# Mutating a minibinder against a DUF3617 domain-containing protein

The target is a DUF3617 domain-containing protein from an unclassified Sphingopyxis.

Target sequence: MHSAAFLIPLAFAGAAAASAPGPQAGKWTHVTQLVSADIPGVPETLIRAADTRAPRTSCLTAKQAADTPQILLYAPGATCSSRSYTLAAGKIRGQSLCRIKDLPTPVKTVTTGTYSAKGYSTRSVTTGTRGGRPLKVVTASSGKWLGSACR

Starting binder: GKRTMAEARRQLPQAIRDLMEDLKLFNVLLGPDDQNDPLASDSPEAREHLKGVMVGALMERFPELPEEEIKRRLQAIWDEAFA

Co-folded model of the target and the binder:
């Protein structure tokens, strides 16, 4: 009885690359779809039929991709006063607090999802009140890298 | 069911304005960080689709009124709002 002493030493020095690569700099397109809505006084069937959101595009600069990739998830001209987004290990987690002109209290949006160098996919739950009754809107968003030139 | 045509006709203009405000609120709630206002869309096709959706909703709420009357009143209020 003899055991063949077999050395299978292969040192992988690249363990620090366990994190998913962040979204690439360049031009991005973004699509948002309604999943469900409960807005006091507004029937969901009306909301679904009226949803005409067009895709939007944005530019993620090289500095943003390196330093603040979460800005990819921000709409331009947004009036939200609080945003906390984390992109780590291929996962998106975030929340925002936004004042809506005709609502007495802010609405809160909680976002979860995934990202890669060329894409992201999220689900967002927005909650608040209207006329003392709870409101809730659920959306699904996705983004796709279109290329390195933003023009 | 018991509302007269005349009563429904008197209520229609405010119902249209309320619906337009509800749709503005809905747009903000779909993506508070998103500036896409469906009432102010650049696409003529999208605007006409939205008007059609509003007419359908108003017909459901005002079965007492002819579709063409709802369409005329909506168009007039729309034109005033977006002139």

All structures and binding effects here come from a computer model rather than from measurement.

## Step 1: Glutamine 35 to aspartate

Does changing the binder's glutamine 35 to aspartate compromise binding?

Prediction: No, binding is intact. Neither side chain makes steady contact with the target from this loop position. Elsewhere, the binder's contacts with target Ala78 and, through Val53, target Ala50 lapse at no apparent cost. The starting design remains the reference, the best design so far.

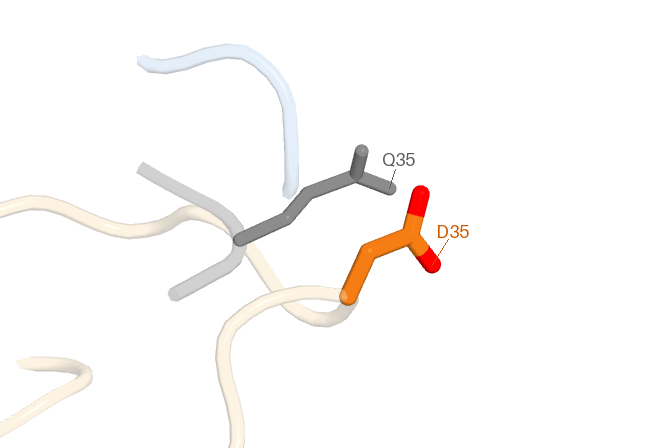
Glutamine 35 (gray, overlaid on the new pose) to aspartate (orange), with no target residue, otherwise blue, near enough to draw. Throughout, dashed lines are the polar contacts of just the one model drawn; some don't hold up in repeat predictions, and the text doesn't count them.

## Step 2: Glutamine 35 to alanine

Does glutamine 35 to alanine make this a weaker binder?

Prediction: No, binding is essentially unchanged. Alanine finds no lasting partner either, which suggests that this side chain contributes little here. The reference keeps glutamine.

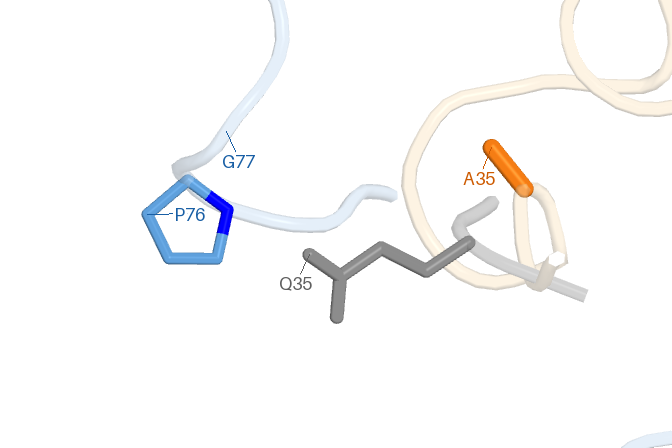
Glutamine 35 to alanine, beside target Pro76 and Gly77.

## Step 3: Proline 32 to glutamate

Could proline 32 to glutamate boost affinity?

Prediction: No, binding likely stays level. This loop residue trades target Cys98 for target Arg53, without forming a salt bridge. Binder Leu23 gains target Leu46 while binder Leu30 loses target Leu34, among other shifts that may cancel out. The reference stands.

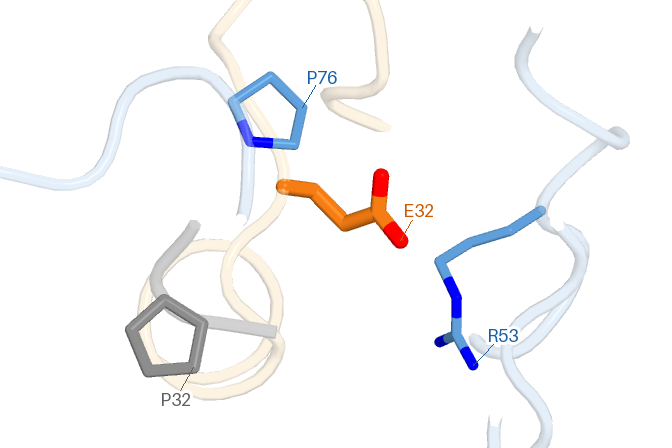
Proline 32 to glutamate, with the old binder overlaid on the new pose near target Arg53 and Pro76.

## Step 4: Leucine 30 to proline

Is leucine 30 to proline a gain, a loss or neutral for binding?

Prediction: A loss. Leu30, in the binder's first helix, rests against target Leu34 and Arg53. The variant cannot be placed reliably, so its contacts are unknown. Proline lacks the backbone hydrogen that helical bonding uses and may distort this stretch. Leucine stays.

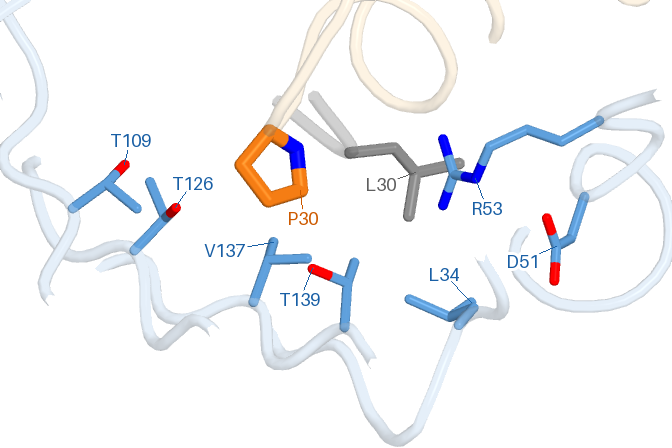
Leucine 30 to proline, among target residues including Leu34, Arg53 and Thr139.

## Step 5: Leucine 23 to aspartate

Will leucine 23 to aspartate let the binder engage the target more strongly?

Prediction: No, less strongly. Leu23 only grazes target Ala50, and the variant's placement is too uncertain for contacts to explain the result. Aspartate may destabilize the first helix or sit poorly beside a nonpolar surface. The mutation is dropped.

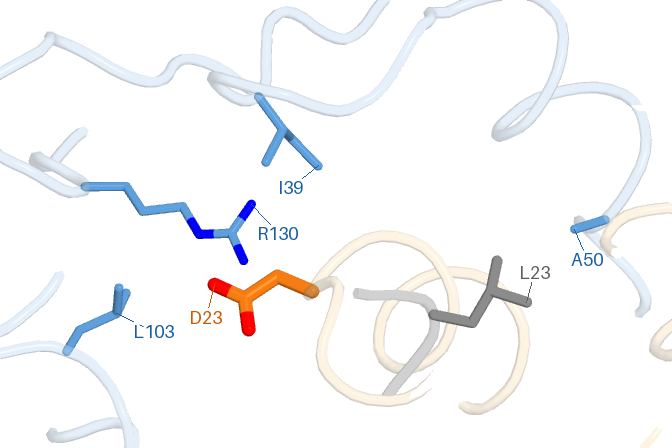
Leucine 23 to aspartate, overlaid on the earlier pose with target Ile39, Ala50, Leu103 and Arg130.

## Step 6: Alanine 57 to isoleucine

Is binding compromised by alanine 57 to isoleucine?

Prediction: No, it is strengthened. From the binder's second helix, alanine reaches only target Leu46, whereas isoleucine also meets Pro43. The larger hydrophobic side chain plausibly shields more of this nonpolar patch from water. Binder Leu23 also gains target Leu46, and binder Asn36 gains target Arg53. This variant becomes the reference.

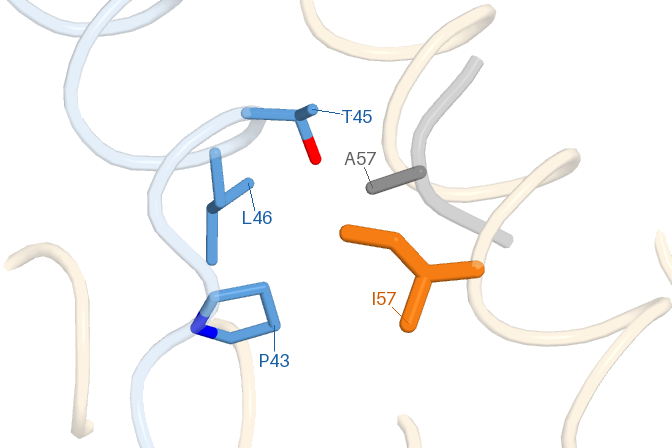
Alanine 57 to isoleucine, facing target Pro43, Thr45 and Leu46.

## Step 7: Aspartate 22 to tryptophan

Does aspartate 22 to tryptophan make the binder weaker?

Prediction: Yes, weaker. Asp22, in the first helix, touches target Val42 and forms a salt bridge with Arg130. Tryptophan touches both and adds target Ile39, but cannot pair charges. The pose shifts, and binder Leu25 leaves target Leu103 and Arg130. The added bulk apparently fails to repay these losses, so aspartate stays.

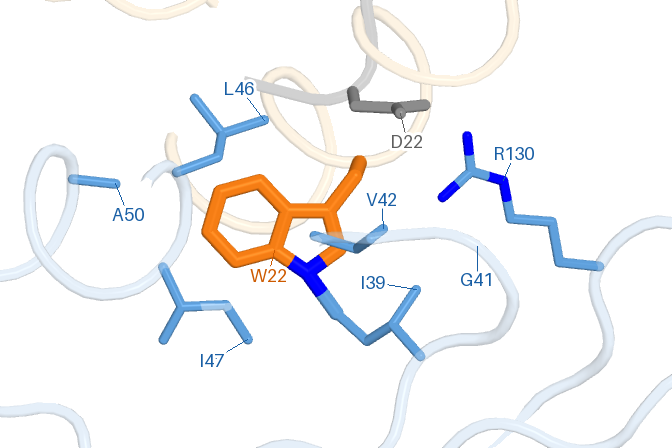
Aspartate 22 to tryptophan, with target residues including Ile39, Val42 and Arg130.

## Step 8: Valine 53 to methionine

Could valine 53 to methionine raise affinity?

Prediction: No, it likely reduces binding. In the reference, this second-helix valine lies against Leu46 and Ala49 on the target's helix. Methionine keeps only Ala49, and binder Asn36 loses target Arg53. A compact, branched side chain may fit better between the helices. Valine is retained.

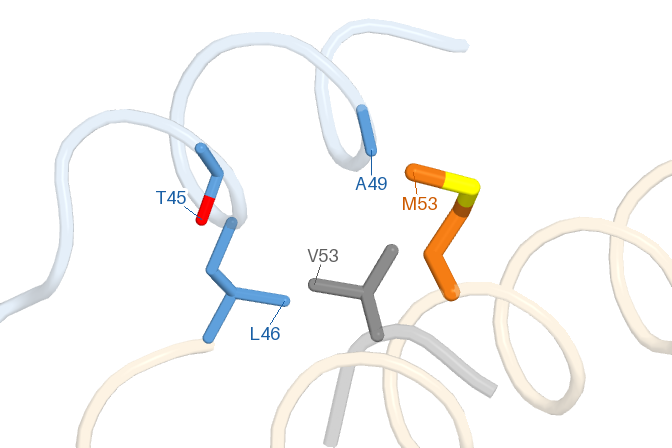
Valine 53 to methionine, opposite target Thr45, Leu46 and Ala49.

## Step 9: Isoleucine 57 to arginine

Should isoleucine 57 to arginine be labelled a gain, a loss or neutral?

Prediction: A loss. Isoleucine covers target Pro43 and Leu46, while arginine merely brushes Pro43. A flexible, charged side chain seems a poor match for this hydrophobic patch, even though binder Leu19 picks up target Leu46. The reference keeps isoleucine.

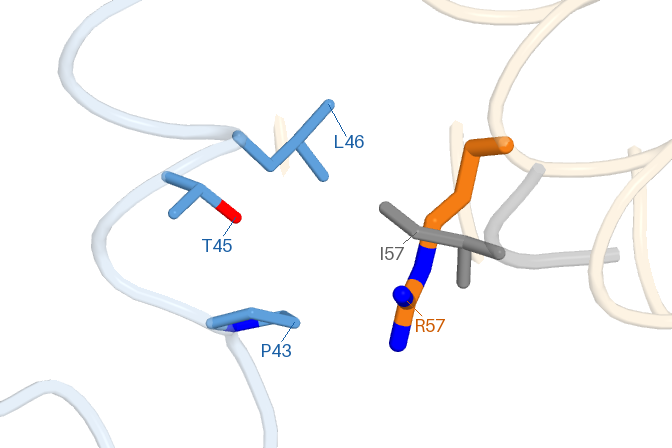
Isoleucine 57 to arginine, near target Pro43, Thr45 and Leu46.

## Step 10: Leucine 30 to methionine

Will leucine 30 to methionine give a stronger hold on the target?

Prediction: Yes, a stronger one. Methionine keeps the contact with target Leu34 and exchanges Arg53 for Thr139. Its unbranched, flexible side chain may settle more easily against the target strands that carry Leu34 and Thr139. Met30 joins Ile57 in the new reference.

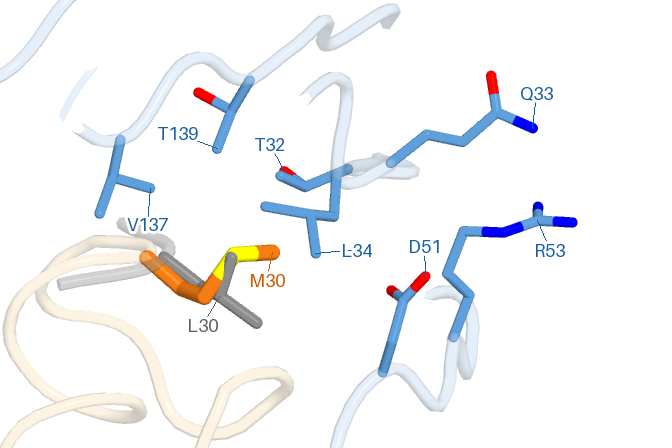
Leucine 30 to methionine, with target residues including Leu34, Arg53 and Thr139.

## Step 11: Leucine 25 to glutamate

Does leucine 25 to glutamate compromise binding?

Prediction: Yes, binding is compromised. Both side chains reach from the first helix to target Leu103 and Arg130, and glutamate even adds a salt bridge to Arg130, so contacts alone do not explain the loss. Stripping water from a charge beside Leu103 may cost more than the bridge returns. Leucine stays.

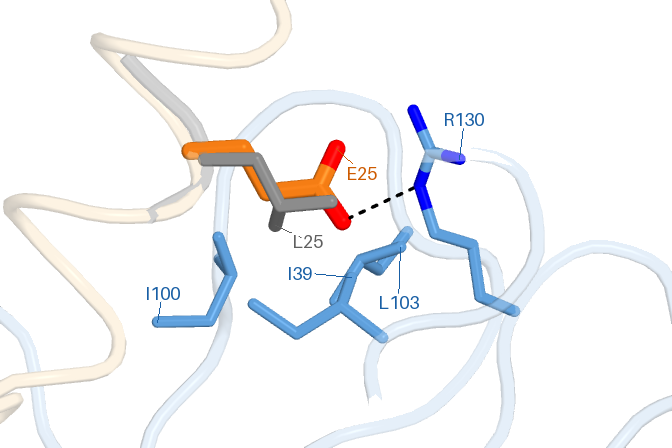
Leucine 25 to glutamate, among target Ile39, Ile100, Leu103 and Arg130.

## Step 12: Phenylalanine 26 to tyrosine

Does phenylalanine 26 to tyrosine weaken the binder?

Prediction: No, binding is about the same. Either ring, projecting from the first helix, nestles among target Leu34, Ile39, Ile47 and Ala50. Tyrosine adds hydrogen bonds to the backbone of Ile47 and Ala50, but these may simply replace bonds to water. Binder Ile57 also loses target Leu46. The reference is unchanged.

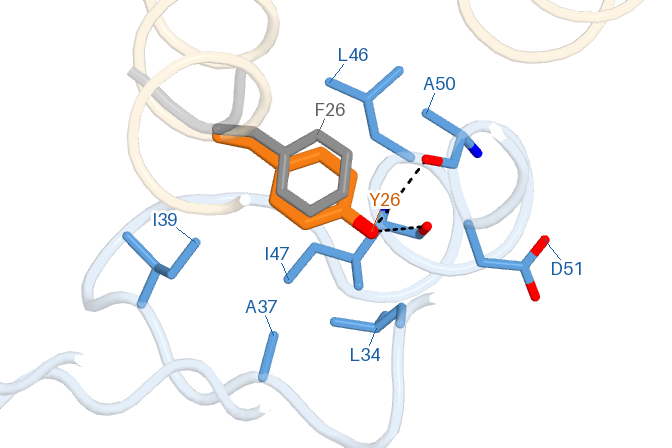
Phenylalanine 26 to tyrosine, with target residues including Leu34, Ile39, Ile47 and Ala50.

## Step 13: Leucine 50 to isoleucine

Could leucine 50 to isoleucine boost affinity?

Prediction: Yes, it likely does. Both side chains sit on the second helix against target Ala49 and Ala50, so the benefit may be indirect. Binder Leu19 now meets target Pro43, binder Pro32 meets target Val107, and binder Asp33 forms a salt bridge with target Arg83, although some other contacts lapse. Ile50 is carried into the reference.

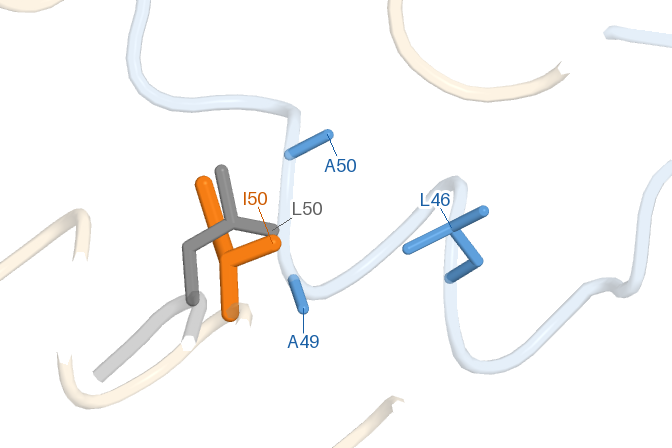
Leucine 50 to isoleucine, beside target Leu46, Ala49 and Ala50.

## Step 14: Leucine 29 to isoleucine

Gain, loss or neutral: which describes leucine 29 to isoleucine?

Prediction: Loss. Leu29, on the first helix, fits into a hydrophobic cluster of target Ile39, Val107, Leu135 and Val137. Isoleucine keeps only Val137 while picking up Ile100, and the binder's neighboring loop sheds contacts too. Branching closer to the backbone probably suits this pocket less well. Leucine remains.

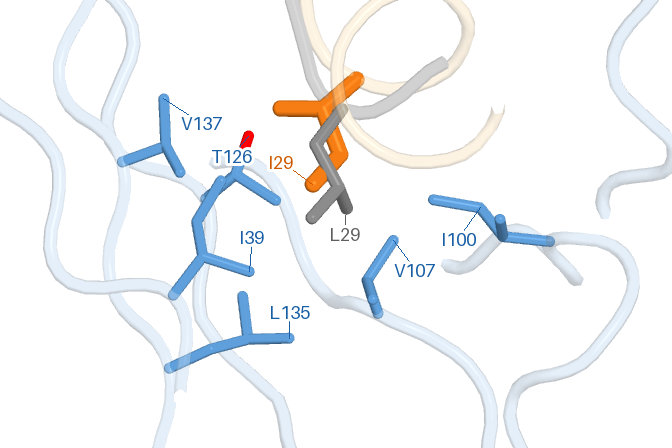
Leucine 29 to isoleucine, with target residues including Ile39, Ile100, Val107, Leu135 and Val137.

## Step 15: Phenylalanine 26 to valine and proline 32 to threonine

Will phenylalanine 26 to valine, together with proline 32 to threonine, let the binder engage more strongly?

Prediction: Yes, more strongly. Valine keeps target Ile47 and Ala50 but gives up Leu34, Ile39 and Asp51. Binder position 32 moves from target Cys98 and Val107 to the target's own Thr32. Meanwhile, binder Leu23, Met30 and Asp34 gain target Leu46, Asp51 and Pro76, respectively.

A smaller side chain and a freer loop may let the binder seat differently, but neither mutation can be credited alone. Both enter the reference.

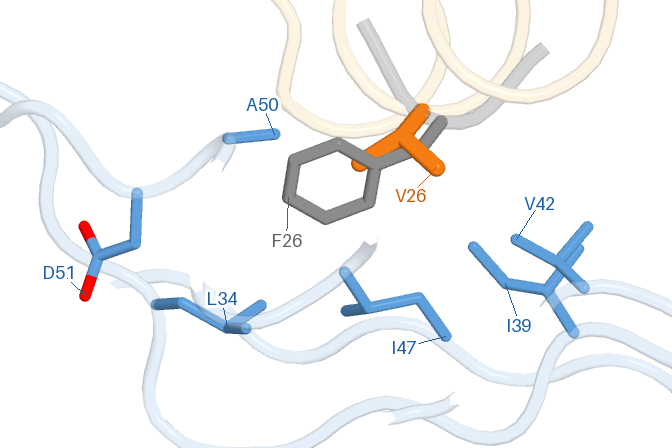
Phenylalanine 26 to valine, with target residues including Ile39, Ile47 and Ala50.

## Step 16: Asparagine 27 to leucine and methionine 30 to leucine

Do asparagine 27 to leucine and methionine 30 to leucine together compromise binding?

Prediction: No, binding is intact. On the first helix, Leu27 rests against target Ala50, which asparagine only skims. Leu30 keeps target Leu34 and swaps Asp51 and Thr139 for Ala50, while binder Asp42 gains a hydrogen bond to target Thr52. The exchanges appear to balance, and the reference stands.

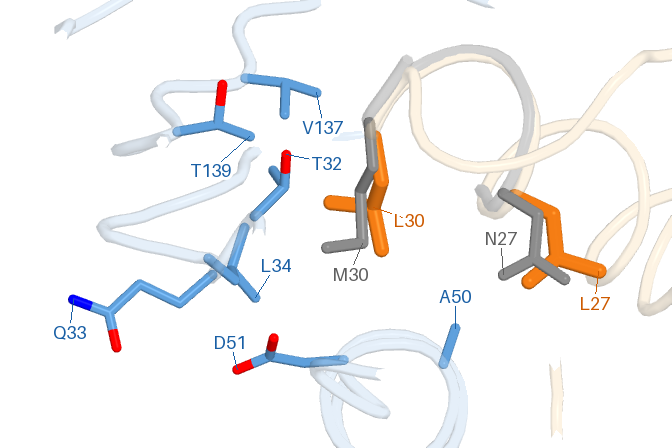
Asparagine 27 and methionine 30 to leucine, near target residues including Leu34, Ala50 and Thr139.

## Step 17: Methionine 30 to leucine

Does methionine 30 to leucine alone make a weaker binder?

Prediction: No, binding is essentially unchanged. Leucine again holds target Leu34 and Ala50 while releasing Asp51 and Thr139. This suggests that Leu27 adds little in step 16, and that methionine's advantage in step 10 depends on the surrounding residues. The reference keeps methionine.

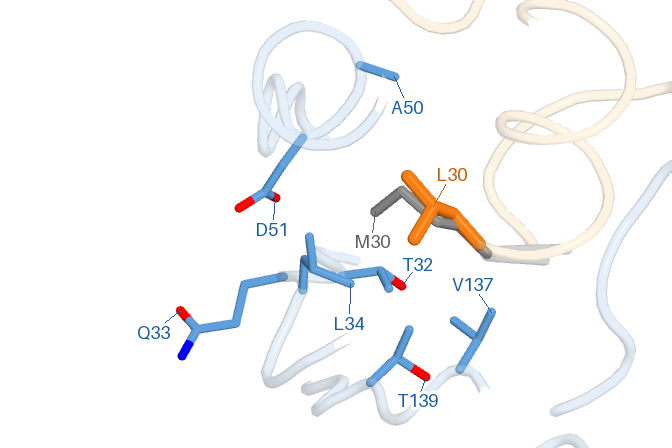
Methionine 30 to leucine, with target residues including Leu34, Ala50, Asp51 and Thr139.

## The final design and what this target wants

The best design is the reference from step 15, which is predicted to bind far better than the start. It carries phenylalanine 26 to valine, leucine 30 to methionine, proline 32 to threonine, leucine 50 to isoleucine and alanine 57 to isoleucine.

Final binder: GKRTMAEARRQLPQAIRDLMEDLKLVNVLMGTDDQNDPLASDSPEAREHIKGVMVGILMERFPELPEEEIKRRLQAIWDEAFA

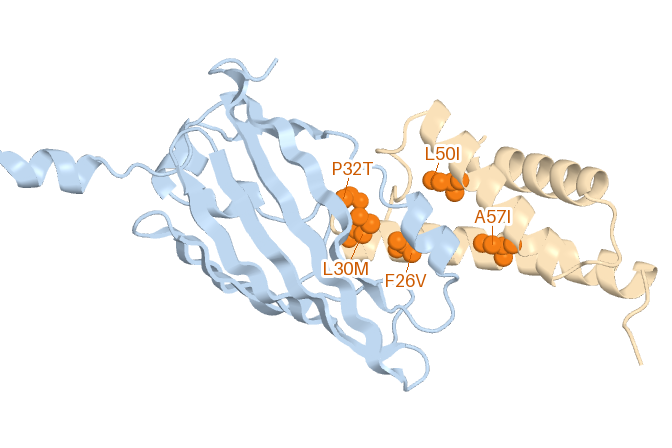
The final complex, with the target pale blue, the binder pale orange and side chains that differ from the start as orange spheres.

The predictions favor a largely hydrophobic face spread across two helices. On the binder's first helix, that means leucine at 29 for the target cluster of Ile39, Ile100, Leu135 and Val137, leucine at 25 beside target Leu103, and methionine or leucine at 30 against target Leu34. Binder Asp22 adds a salt bridge to target Arg130. Valine at 26 and threonine at 32 are favored as a pair.

On the second helix, branched nonpolar side chains fare best among those tried: binder Ile50 and Val53 against target Ala49, and binder Ile57 over target Pro43.

The predictions argue against aspartate at binder position 23, glutamate at 25 and arginine at 57, each a charge replacing a hydrophobic residue. They also disfavor proline at 30, tryptophan at 22, isoleucine at 29 and methionine at 53, while loop position 35 tolerates both substitutions tried. On this surface, a well-fitting nonpolar shape appears to help more than an extra hydrogen bond or salt bridge alone.